The target is the NADAR domain-containing protein from an unclassified member of the Vequintavirinae, and the sequence shown may be only one domain of it.

Target sequence: MKITDKHVLFFSYKDMFSNHFRSERPFFSPRHEREGIKFYTGEHFMMYEKAKLFGDEEISKKILETFHPQEAKKLGRLVKGFNNDVWESHREDIIFSIVYCRLVYDKHLRLSALNHRMDGRSFVEASPWDKIYGIGLKETDPAADDPSQWKGLNLLGKAWDNATDALAEKCGGYELMSKERATWGI

Starting binder sequence: NVKELKEKLDNADEDDDDFFEDIFDDLIAFFYKKYGKDSDDFMDFLYEIMKKDDKEEIVEAFKFFLKLLE

Computed backbone of the complex, before any changes:
């Protein structure tokens, strides 16, 4: 993970903002709680929701049986009835829900994200390949710190920005948080 | 399996970003199945390979690791 004055550039499964990061504690939405379902990675959450969106109950069950987020990703490519236009119309809401649930259930992650936003940083998935959720550039590329040079949409980074700001607003706004920030121990 | 991964690498299209992502994900999934949670150091090395600028070097590094697993 590379932190600049402008950005938090993340990619590795060890980077807490990655969808491949494995949380110590589970996270889930109220609907997932009613179903008795918990997630430990954003990728499992996203691929489960993709399978549910298209009514593929077999694949949705198989996703929950995997440990590895790349296995969940591969199963997500096999979702029956997949329609890209429908997926594109729902994926940003799903990603927002993932990130928001992670912020709710992980205090350290929440305070870290809030600190970065208060420092004026935006989140960036520095994936060398992913031009949808990431920027299509590595974190080691100097161009990754310049949005005019990005080759991707950075939908995951935008979800971190938007979900963190939404959480902050629900908690009394950044003015209140700036007063309490010194007590966070980060 | 190793044979399927090797065939994918032998047929690599260096200009296909979806191909490289698929191979990377398959390699990680394979190592998790074989070594379980003890594969973290190995995953770190795979992510370091992805920092290389030359796609041919990435392919050759992946082929080398598959050979070590045979």
């Amino acid at each position: 993970m590379k932190i600049t004055d402008k950005h938090v550039l993340f990619f590795s499964y060890k980077d807490m903002f990655s969808n491949h990061f494995r949380s110590e504690r589970p996270f889930f939405s109220p609907r997932h709680e009613r179903e008795g379902i918990k997630f430990y990675t954003g990728e499992h959450f996203m691929m489960y929701e993709k399978a549910k969106l298209f009514g593929d109950e077999e694949i949705s069950k198989k996703i929950l049986e995997t440990f590895h987020p790349q296995e969940a990703k591969k199963l997500g490519r096999l979702v029956k009835g997949f329609n890209n236009d429908v997926w594109e119309s729902h994926r940003e809401d799903i990603i927002f829900s993932i990130v928001y649930c992670r912020l709710v259930y992980d205090k350290h992650l929440r305070l870290s994200a809030l600190n970065h936003r208060m420092d004026g940083r935006s989140f960036v998935e520095a994936s060398p390949w992913d031009k949808i959720y990431g920027i299509g550039l590595k974190e080691t590329d100097p161009a990754a710190d310049d949005p005019s040079q990005w080759k991707g949409l950075n939908l995951l980074g935008k979800a971190w920005d938007n979900a963190t700001d939404a959480l902050a607003e629900k908690c009394g706004g950044y003015e209140l948080m700036s007063k309490e920030r010194a007590t966070w121990g980060i | 399996n190793v044979k399927e991964l090797k065939e994918k690498l032998d047929n690599a299209d260096e200009d296909d970003d979806d191909f490289f992502e698929d191979i990377f994900d398959d390699l990680i999934a394979f190592f998790y199945k074989k070594y379980g949670k003890d594969s973290d150091d190995f995953m770190d090395f795979l992510y370091e390979i992805m920092k290389k600028d030359d796609k041919e070097e990435i392919v050759e590094a992946f082929k080398f690791f598959l050979k070590l697993l045979e």

Every structure and every binding outcome described here was computed; none was measured.

## Step 1: Y47Q

The first substitution was made in the starting design, which served as the parent sequence, meaning the best design so far. It replaced Y47, in the binder's third helix, with glutamine. The starting design could not be placed reliably on the target, so no contact could be assigned to Y47.

With Y47Q applied, contact with the target was predicted to weaken, and the parent sequence stayed as it was. The variant could not be placed reliably either. The substitution trades a large aromatic ring for a smaller, polar side chain, and losing that ring may be what hurt.

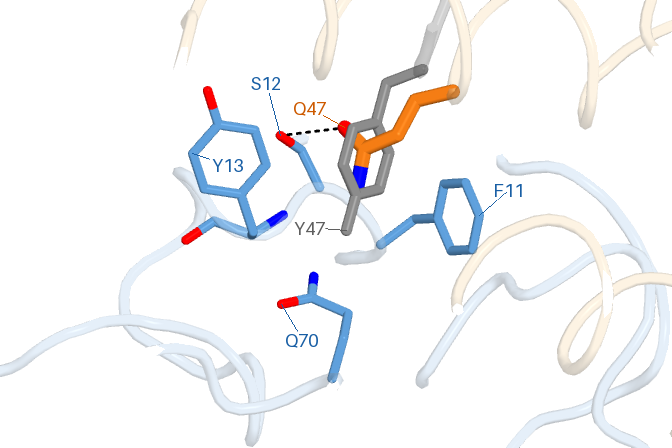
Close-up of Y47Q, with the old side chain in gray, the new one in orange and target residues F11, S12, Y13 and Q70 in blue. Throughout, dashed lines are the polar contacts of just the one model drawn; only those that persist from model to model count as bonds in the text.

## Step 2: F20Y/D53N

This step changed F20, in the second helix, to tyrosine and D53, in a loop, to asparagine. The parent sequence still had no dependable placement, so the earlier contacts of both residues were unknown.

Once F20Y/D53N was made, the binder was predicted to grip the target about as tightly as the parent sequence did, and the pair was not carried forward. In the variant's model, Y20 made no lasting contact, while the backbone of N53 hydrogen-bonded to the target's K138. Both substitutions are modest in size, which may be why little changed.

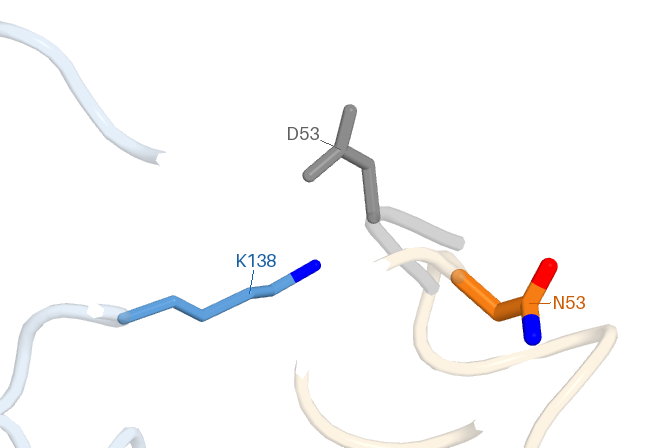
Close-up of D53N near target residue K138, with the old binder laid onto the new pose.

## Step 3: K52E/K55N

Here K52, at the end of the third helix, became glutamate, and K55, at the start of the fourth, became asparagine. What the two lysines had touched could not be said, for the same reason as before.

With K52E/K55N, predicted binding improved, and the double variant became the new parent sequence. The backbone of E52 now hydrogen-bonded to the target's K138, while N55 made no stable contact. Removing positive charge near a target lysine may have eased repulsion, but the two substitutions were not separated.

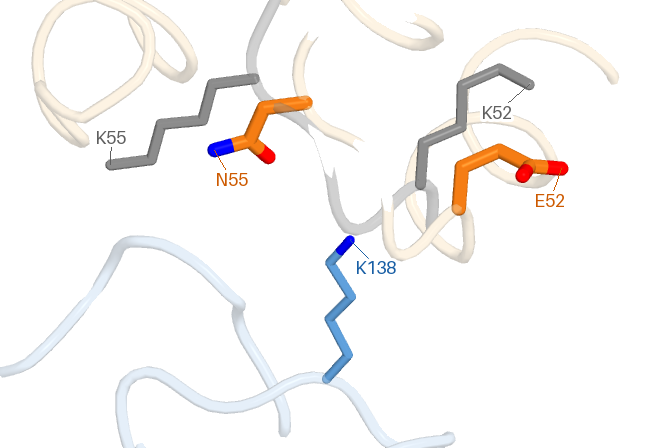
Close-up of K52E and K55N, with target residue K138 drawn.

## Step 4: E21I/D25A

Both substitutions fell in the second helix. E21 formed a salt bridge with the target's K73 and packed against W129, though it also sat near the like-charged D130. D25 packed against Q70 and K73 and formed salt bridges with K73 and R77.

Grafting E21I/D25A onto the parent sequence greatly loosened its predicted grip on the target, so the parent was kept. The variant had no trustworthy placement from which to read new contacts. Two acids facing a basic stretch of target helix had been replaced by uncharged residues, and the lost salt bridges probably contributed. Their separate shares are unknown.

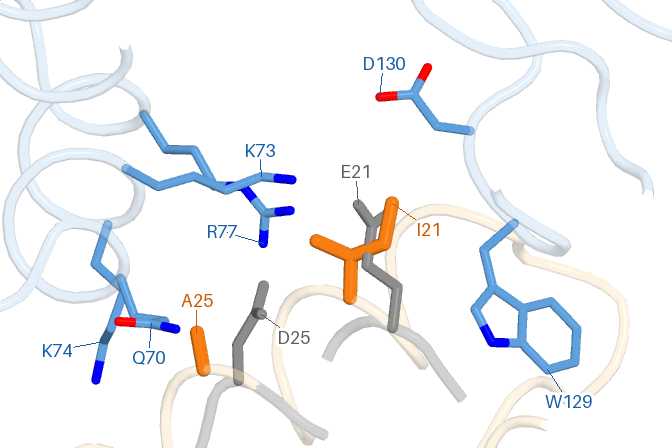
Close-up of E21I and D25A, with target residues Q70, K73, K74, R77, W129 and D130 drawn.

## Step 5: E52Q

This step returned to E52, whose backbone hydrogen-bonded to the target's K138, and exchanged its acid for the neutral amide of glutamine.

When E52Q was put into the binder, predicted affinity for the target fell sharply, and E52 was retained. No reliable pose emerged. A backbone hydrogen bond does not itself require a glutamate side chain, so the listed contact does not explain the drop. The loss of negative charge near K138 is a plausible reason.

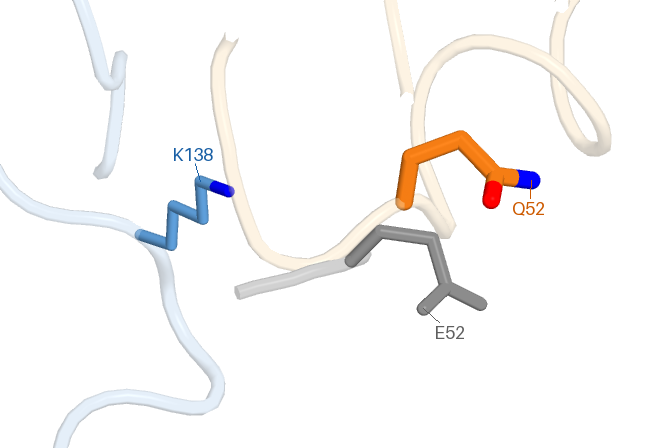
Close-up of E52Q by target residue K138, with the variant laid onto the earlier design's pose.

## Step 6: F24W/Y47I

F24, in the second helix, packed against the target's W129. Y47, in the third, packed against the loop residues F11, S12 and Y13. The first became tryptophan and the second isoleucine.

Carrying F24W/Y47I, the binder was predicted to bind far worse than the parent sequence, which remained in place. The new side chains could not be positioned with confidence. Isoleucine keeps Y47's greasy character but not its aromatic ring, which may matter beside F11 and Y13. The bulkier tryptophan could equally share the blame.

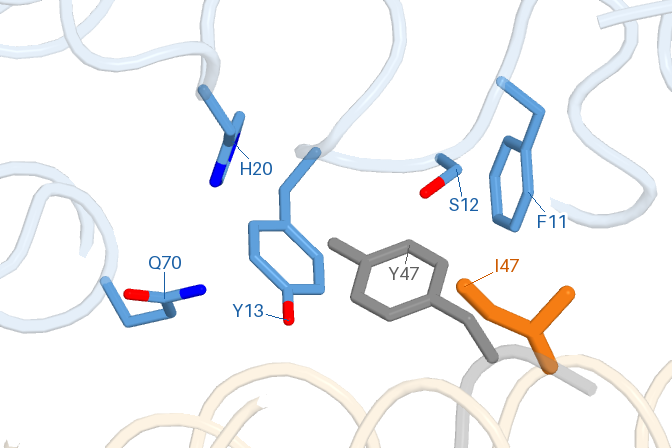
Close-up of Y47I, with target residues F11, S12, Y13, H20 and Q70 drawn.

## Step 7: D44G/M50L

D44, in the third helix, hydrogen-bonded to the target's Y13, and packed against and formed a salt bridge with K14. Farther along the same helix, M50 packed against W129, and its backbone hydrogen-bonded to K138. The substitutions were to glycine and leucine.

With D44G/M50L applied, contact with the target was predicted to weaken severely, and neither change was kept. The variant's placement was too uncertain to describe. Glycine has no side chain with which to replace D44's salt bridge, a likely part of the loss, though the effect of M50L was not isolated.

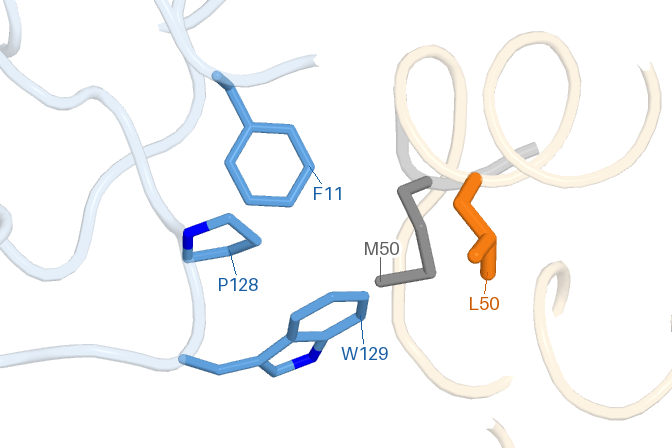
Close-up of M50L, with target residues F11, P128 and W129 drawn.

## Step 8: E52A

E52 was tested again, this time as alanine. In the parent sequence its backbone still hydrogen-bonded to the target's K138.

Once E52A was made, the binder was predicted to grip the target far more loosely than the parent sequence did, and E52 stayed. Again, no dependable pose was found. Alanine, like glutamine, lacks a negative charge, so both results fit the idea that an acid is favored near K138.

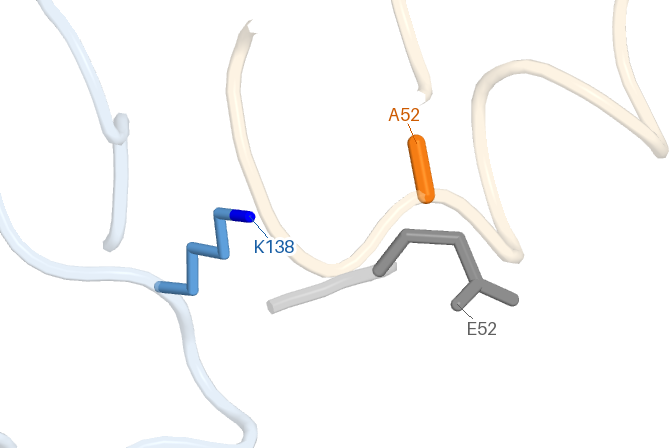
Close-up of E52A by target residue K138, with the variant laid onto the earlier design's pose.

## Step 9: D22I

D22, in the second helix, formed a salt bridge with the target's R77. The substitution put isoleucine there.

With D22I, predicted binding held steady, and the parent sequence was left unchanged. I22 made only slight contact with R77, but the neighboring D26 now formed a salt bridge with that arginine, which may have compensated. Elsewhere, M50 packed against F11, and K51 packed against E139 instead of T140. The backbone hydrogen bonds from M50 and E52 to K138 disappeared.

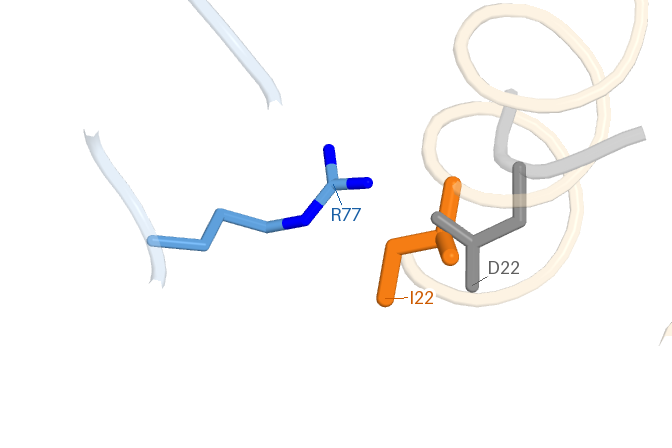
Close-up of D22I, with target residue R77 drawn.

## Step 10: A29I

A29, in the second helix, made only a light contact with the target's K74. Isoleucine replaced it.

Grafting A29I onto the parent sequence greatly improved its predicted grip on the target, and I29 was carried forward. The new side chain packed against Q70, E71 and K74. D22 also gained a salt bridge with K74, and I28 now packed against H68. The larger nonpolar side chain probably helped by covering more of the target helix.

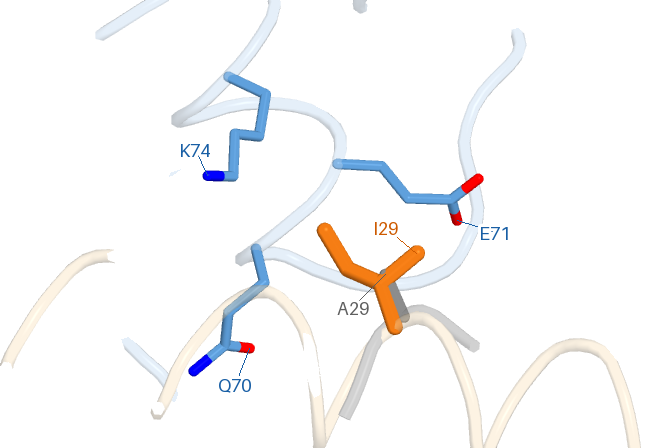
Close-up of A29I, with target residues Q70, E71 and K74 drawn.

## Step 11: F20H/K51A

F20 packed against the target's W129, while K51, in the third helix, lightly contacted K138, E139 and T140. They became histidine and alanine.

When F20H/K51A was put into the binder, predicted affinity for the target fell, and the parent sequence was kept. H20 still packed against W129, and the backbone of A51 hydrogen-bonded to T140. The contacts therefore offer no clear explanation. Losing K51's positive charge near E139 may have counted, but the pair leaves this open.

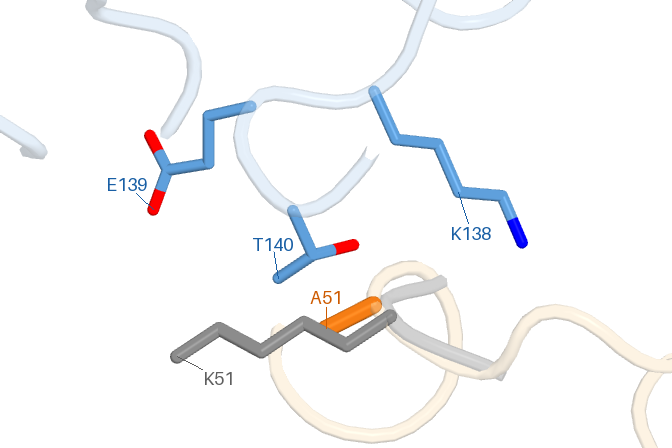
Close-up of K51A, with target residues K138, E139 and T140 drawn.

## Step 12: I29T

I29 packed against the target's Q70, E71 and K74. This step replaced it with threonine.

Carrying I29T, the binder was predicted to bind worse than the parent sequence, so I29 remained. T29 kept only faint contact with Q70 and K74, and I28 no longer packed against H68. Threonine is smaller and more polar than isoleucine, which probably reduced the packing.

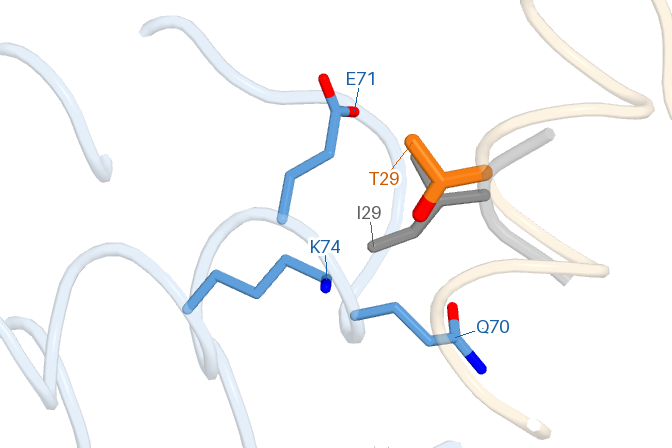
Close-up of I29T, with target residues Q70, E71 and K74 drawn.

## Step 13: D25T/Y47M

D25 packed against the target's Q70 and K73 and formed salt bridges with K73 and R77. Y47 packed against F11, S12 and Y13. Threonine and methionine took their places.

With D25T/Y47M applied, contact with the target was predicted to weaken drastically, and the parent sequence was retained. The variant's binding position could not be resolved. Threonine cannot form D25's salt bridges and methionine has no aromatic ring; either loss, or both, could be responsible.

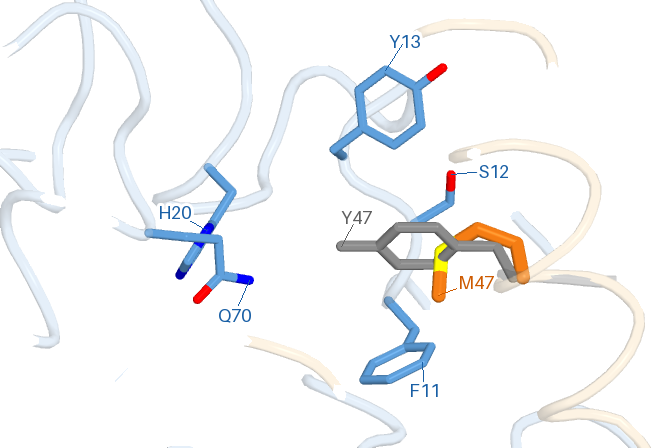
Close-up of Y47M, with target residues F11, S12, Y13, H20 and Q70 drawn.

## Step 14: I28Y

I28, in the second helix, packed against the target's H68 and Q70. It was changed to tyrosine.

Once I28Y was made, the binder was predicted to grip the target far more loosely than the parent sequence did, and I28 was kept. Y28 still packed against H68 and Q70, though D25 no longer packed against K73. These contacts do not account for so large a drop; the larger ring may simply be too bulky here.

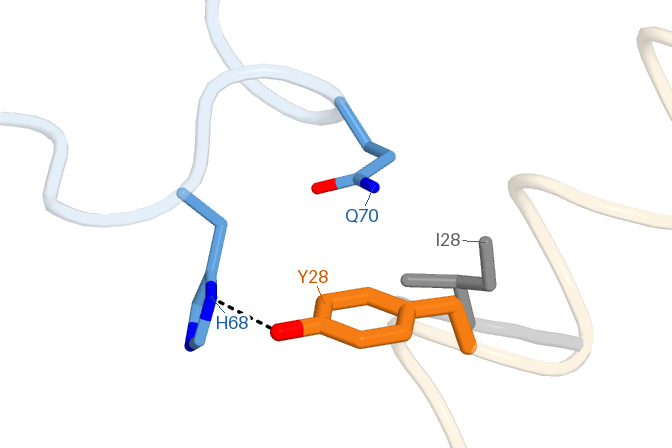
Close-up of I28Y, with target residues H68 and Q70 drawn.

## Step 15: M43T/M50A

Two methionines in the third helix were shortened. M43 packed against the target's Y13 and H68. M50 packed against P128 and W129, and its backbone hydrogen-bonded to K138.

With M43T/M50A, predicted binding improved, and both substitutions entered the new parent sequence. T43 kept its packing against Y13, and A50 packed against F11 and W129. K51 now packed against and formed a salt bridge with E139, while its backbone hydrogen-bonded to T140. Those K51 contacts may explain part of the gain, but neither substitution can be credited alone.

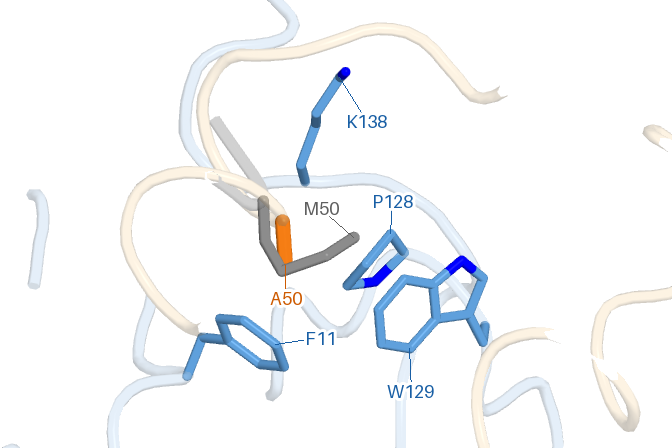
Close-up of M50A, with target residues F11, P128, W129 and K138 drawn.

## Step 16: D53K

The backbone of D53, in the loop after the third helix, hydrogen-bonded to the target's K138. The substitution reversed its side chain's charge.

Grafting D53K onto the parent sequence improved its predicted grip on the target, and K53 was carried forward. K53 made only slight contact with K138. A lost hydrogen bond and a new positive charge near a lysine would not suggest a gain, so the contacts leave this result unexplained.

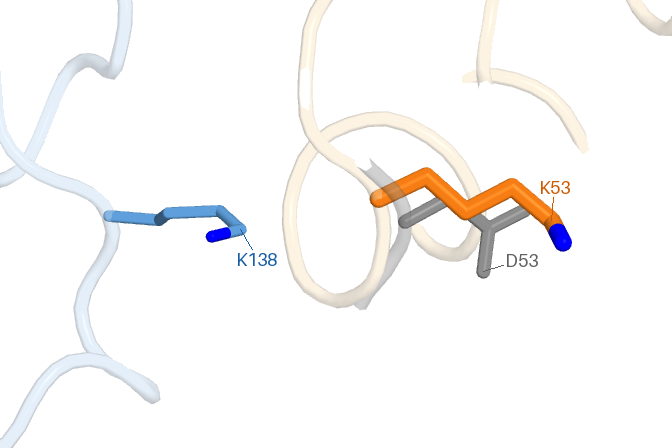
Close-up of D53K, with target residue K138 drawn.

## Step 17: D40E

D40, in the third helix, lightly contacted the target's Y13. Glutamate took its place, lengthening the side chain while keeping its charge.

When D40E was put into the binder, predicted affinity for the target held, and the parent sequence stayed as it was. E40 made slight contact with Y13 and K14. Keeping the same charge at a lightly used position probably explains the small effect.

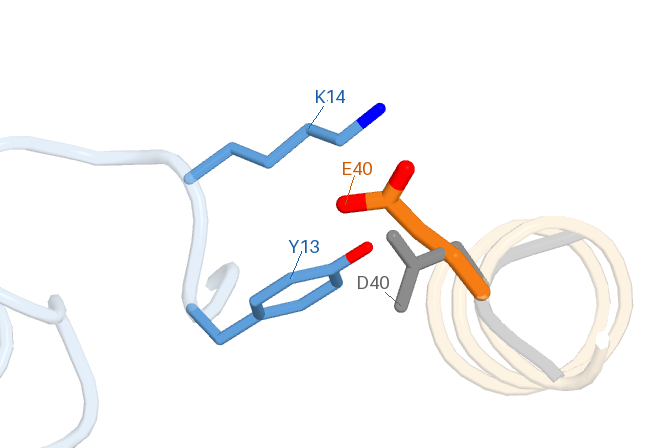
Close-up of D40E, with target residues Y13 and K14 drawn.

## The best design

The best design was the parent sequence left by D53K. It was predicted to bind far better than the starting design.

Final binder sequence: NVKELKEKLDNADEDDDDFFEDIFDDLIIFFYKKYGKDSDDFTDFLYEIAKEKDNEEIVEAFKFFLKLLE

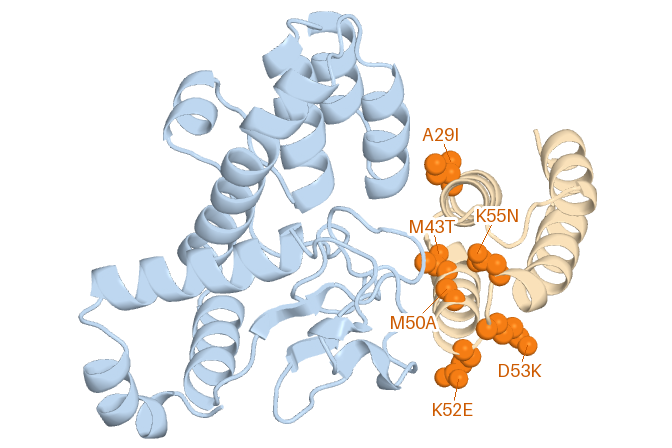
The whole final complex, with the target in pale blue, the binder in pale orange and the side chains that differ from the start as orange spheres.

## What this target wants from a binder

The predictions favor an acidic second helix against the target's basic helix. In the final model, E21 and D25 pair with K73, D22 with K74 and R77, and D26 with K74. Neutralizing E21 and D25 together was costly, as was losing D25 alongside Y47. D22 alone proved dispensable, perhaps because D26 could step in.

Between those acids, position 29 favors a medium-sized nonpolar residue: isoleucine outperformed both alanine and threonine. At position 28, isoleucine was strongly preferred to tyrosine. F20, F24 and A50 gather around W129, but the paired tests there do not establish which side chain is best.

On the third helix, Y47 packs against F11, S12 and Y13. Glutamine alone was worse there, and isoleucine and methionine fared badly in pairs, so an aromatic residue is the safest choice. D44 suits Y13 and K14, although its loss was tested only alongside M50L. K51 suits E139, with similar doubt about its individual contribution.

Near K138, glutamate at position 52 was strongly favored over glutamine and alanine, even though it makes no steady contact in the final model. Charge is not a complete guide, since lysine at position 53 also helped. Overall, the predictions advise against removing the acids that face K73 and K14, replacing Y47's ring, or placing a bulky ring at position 28.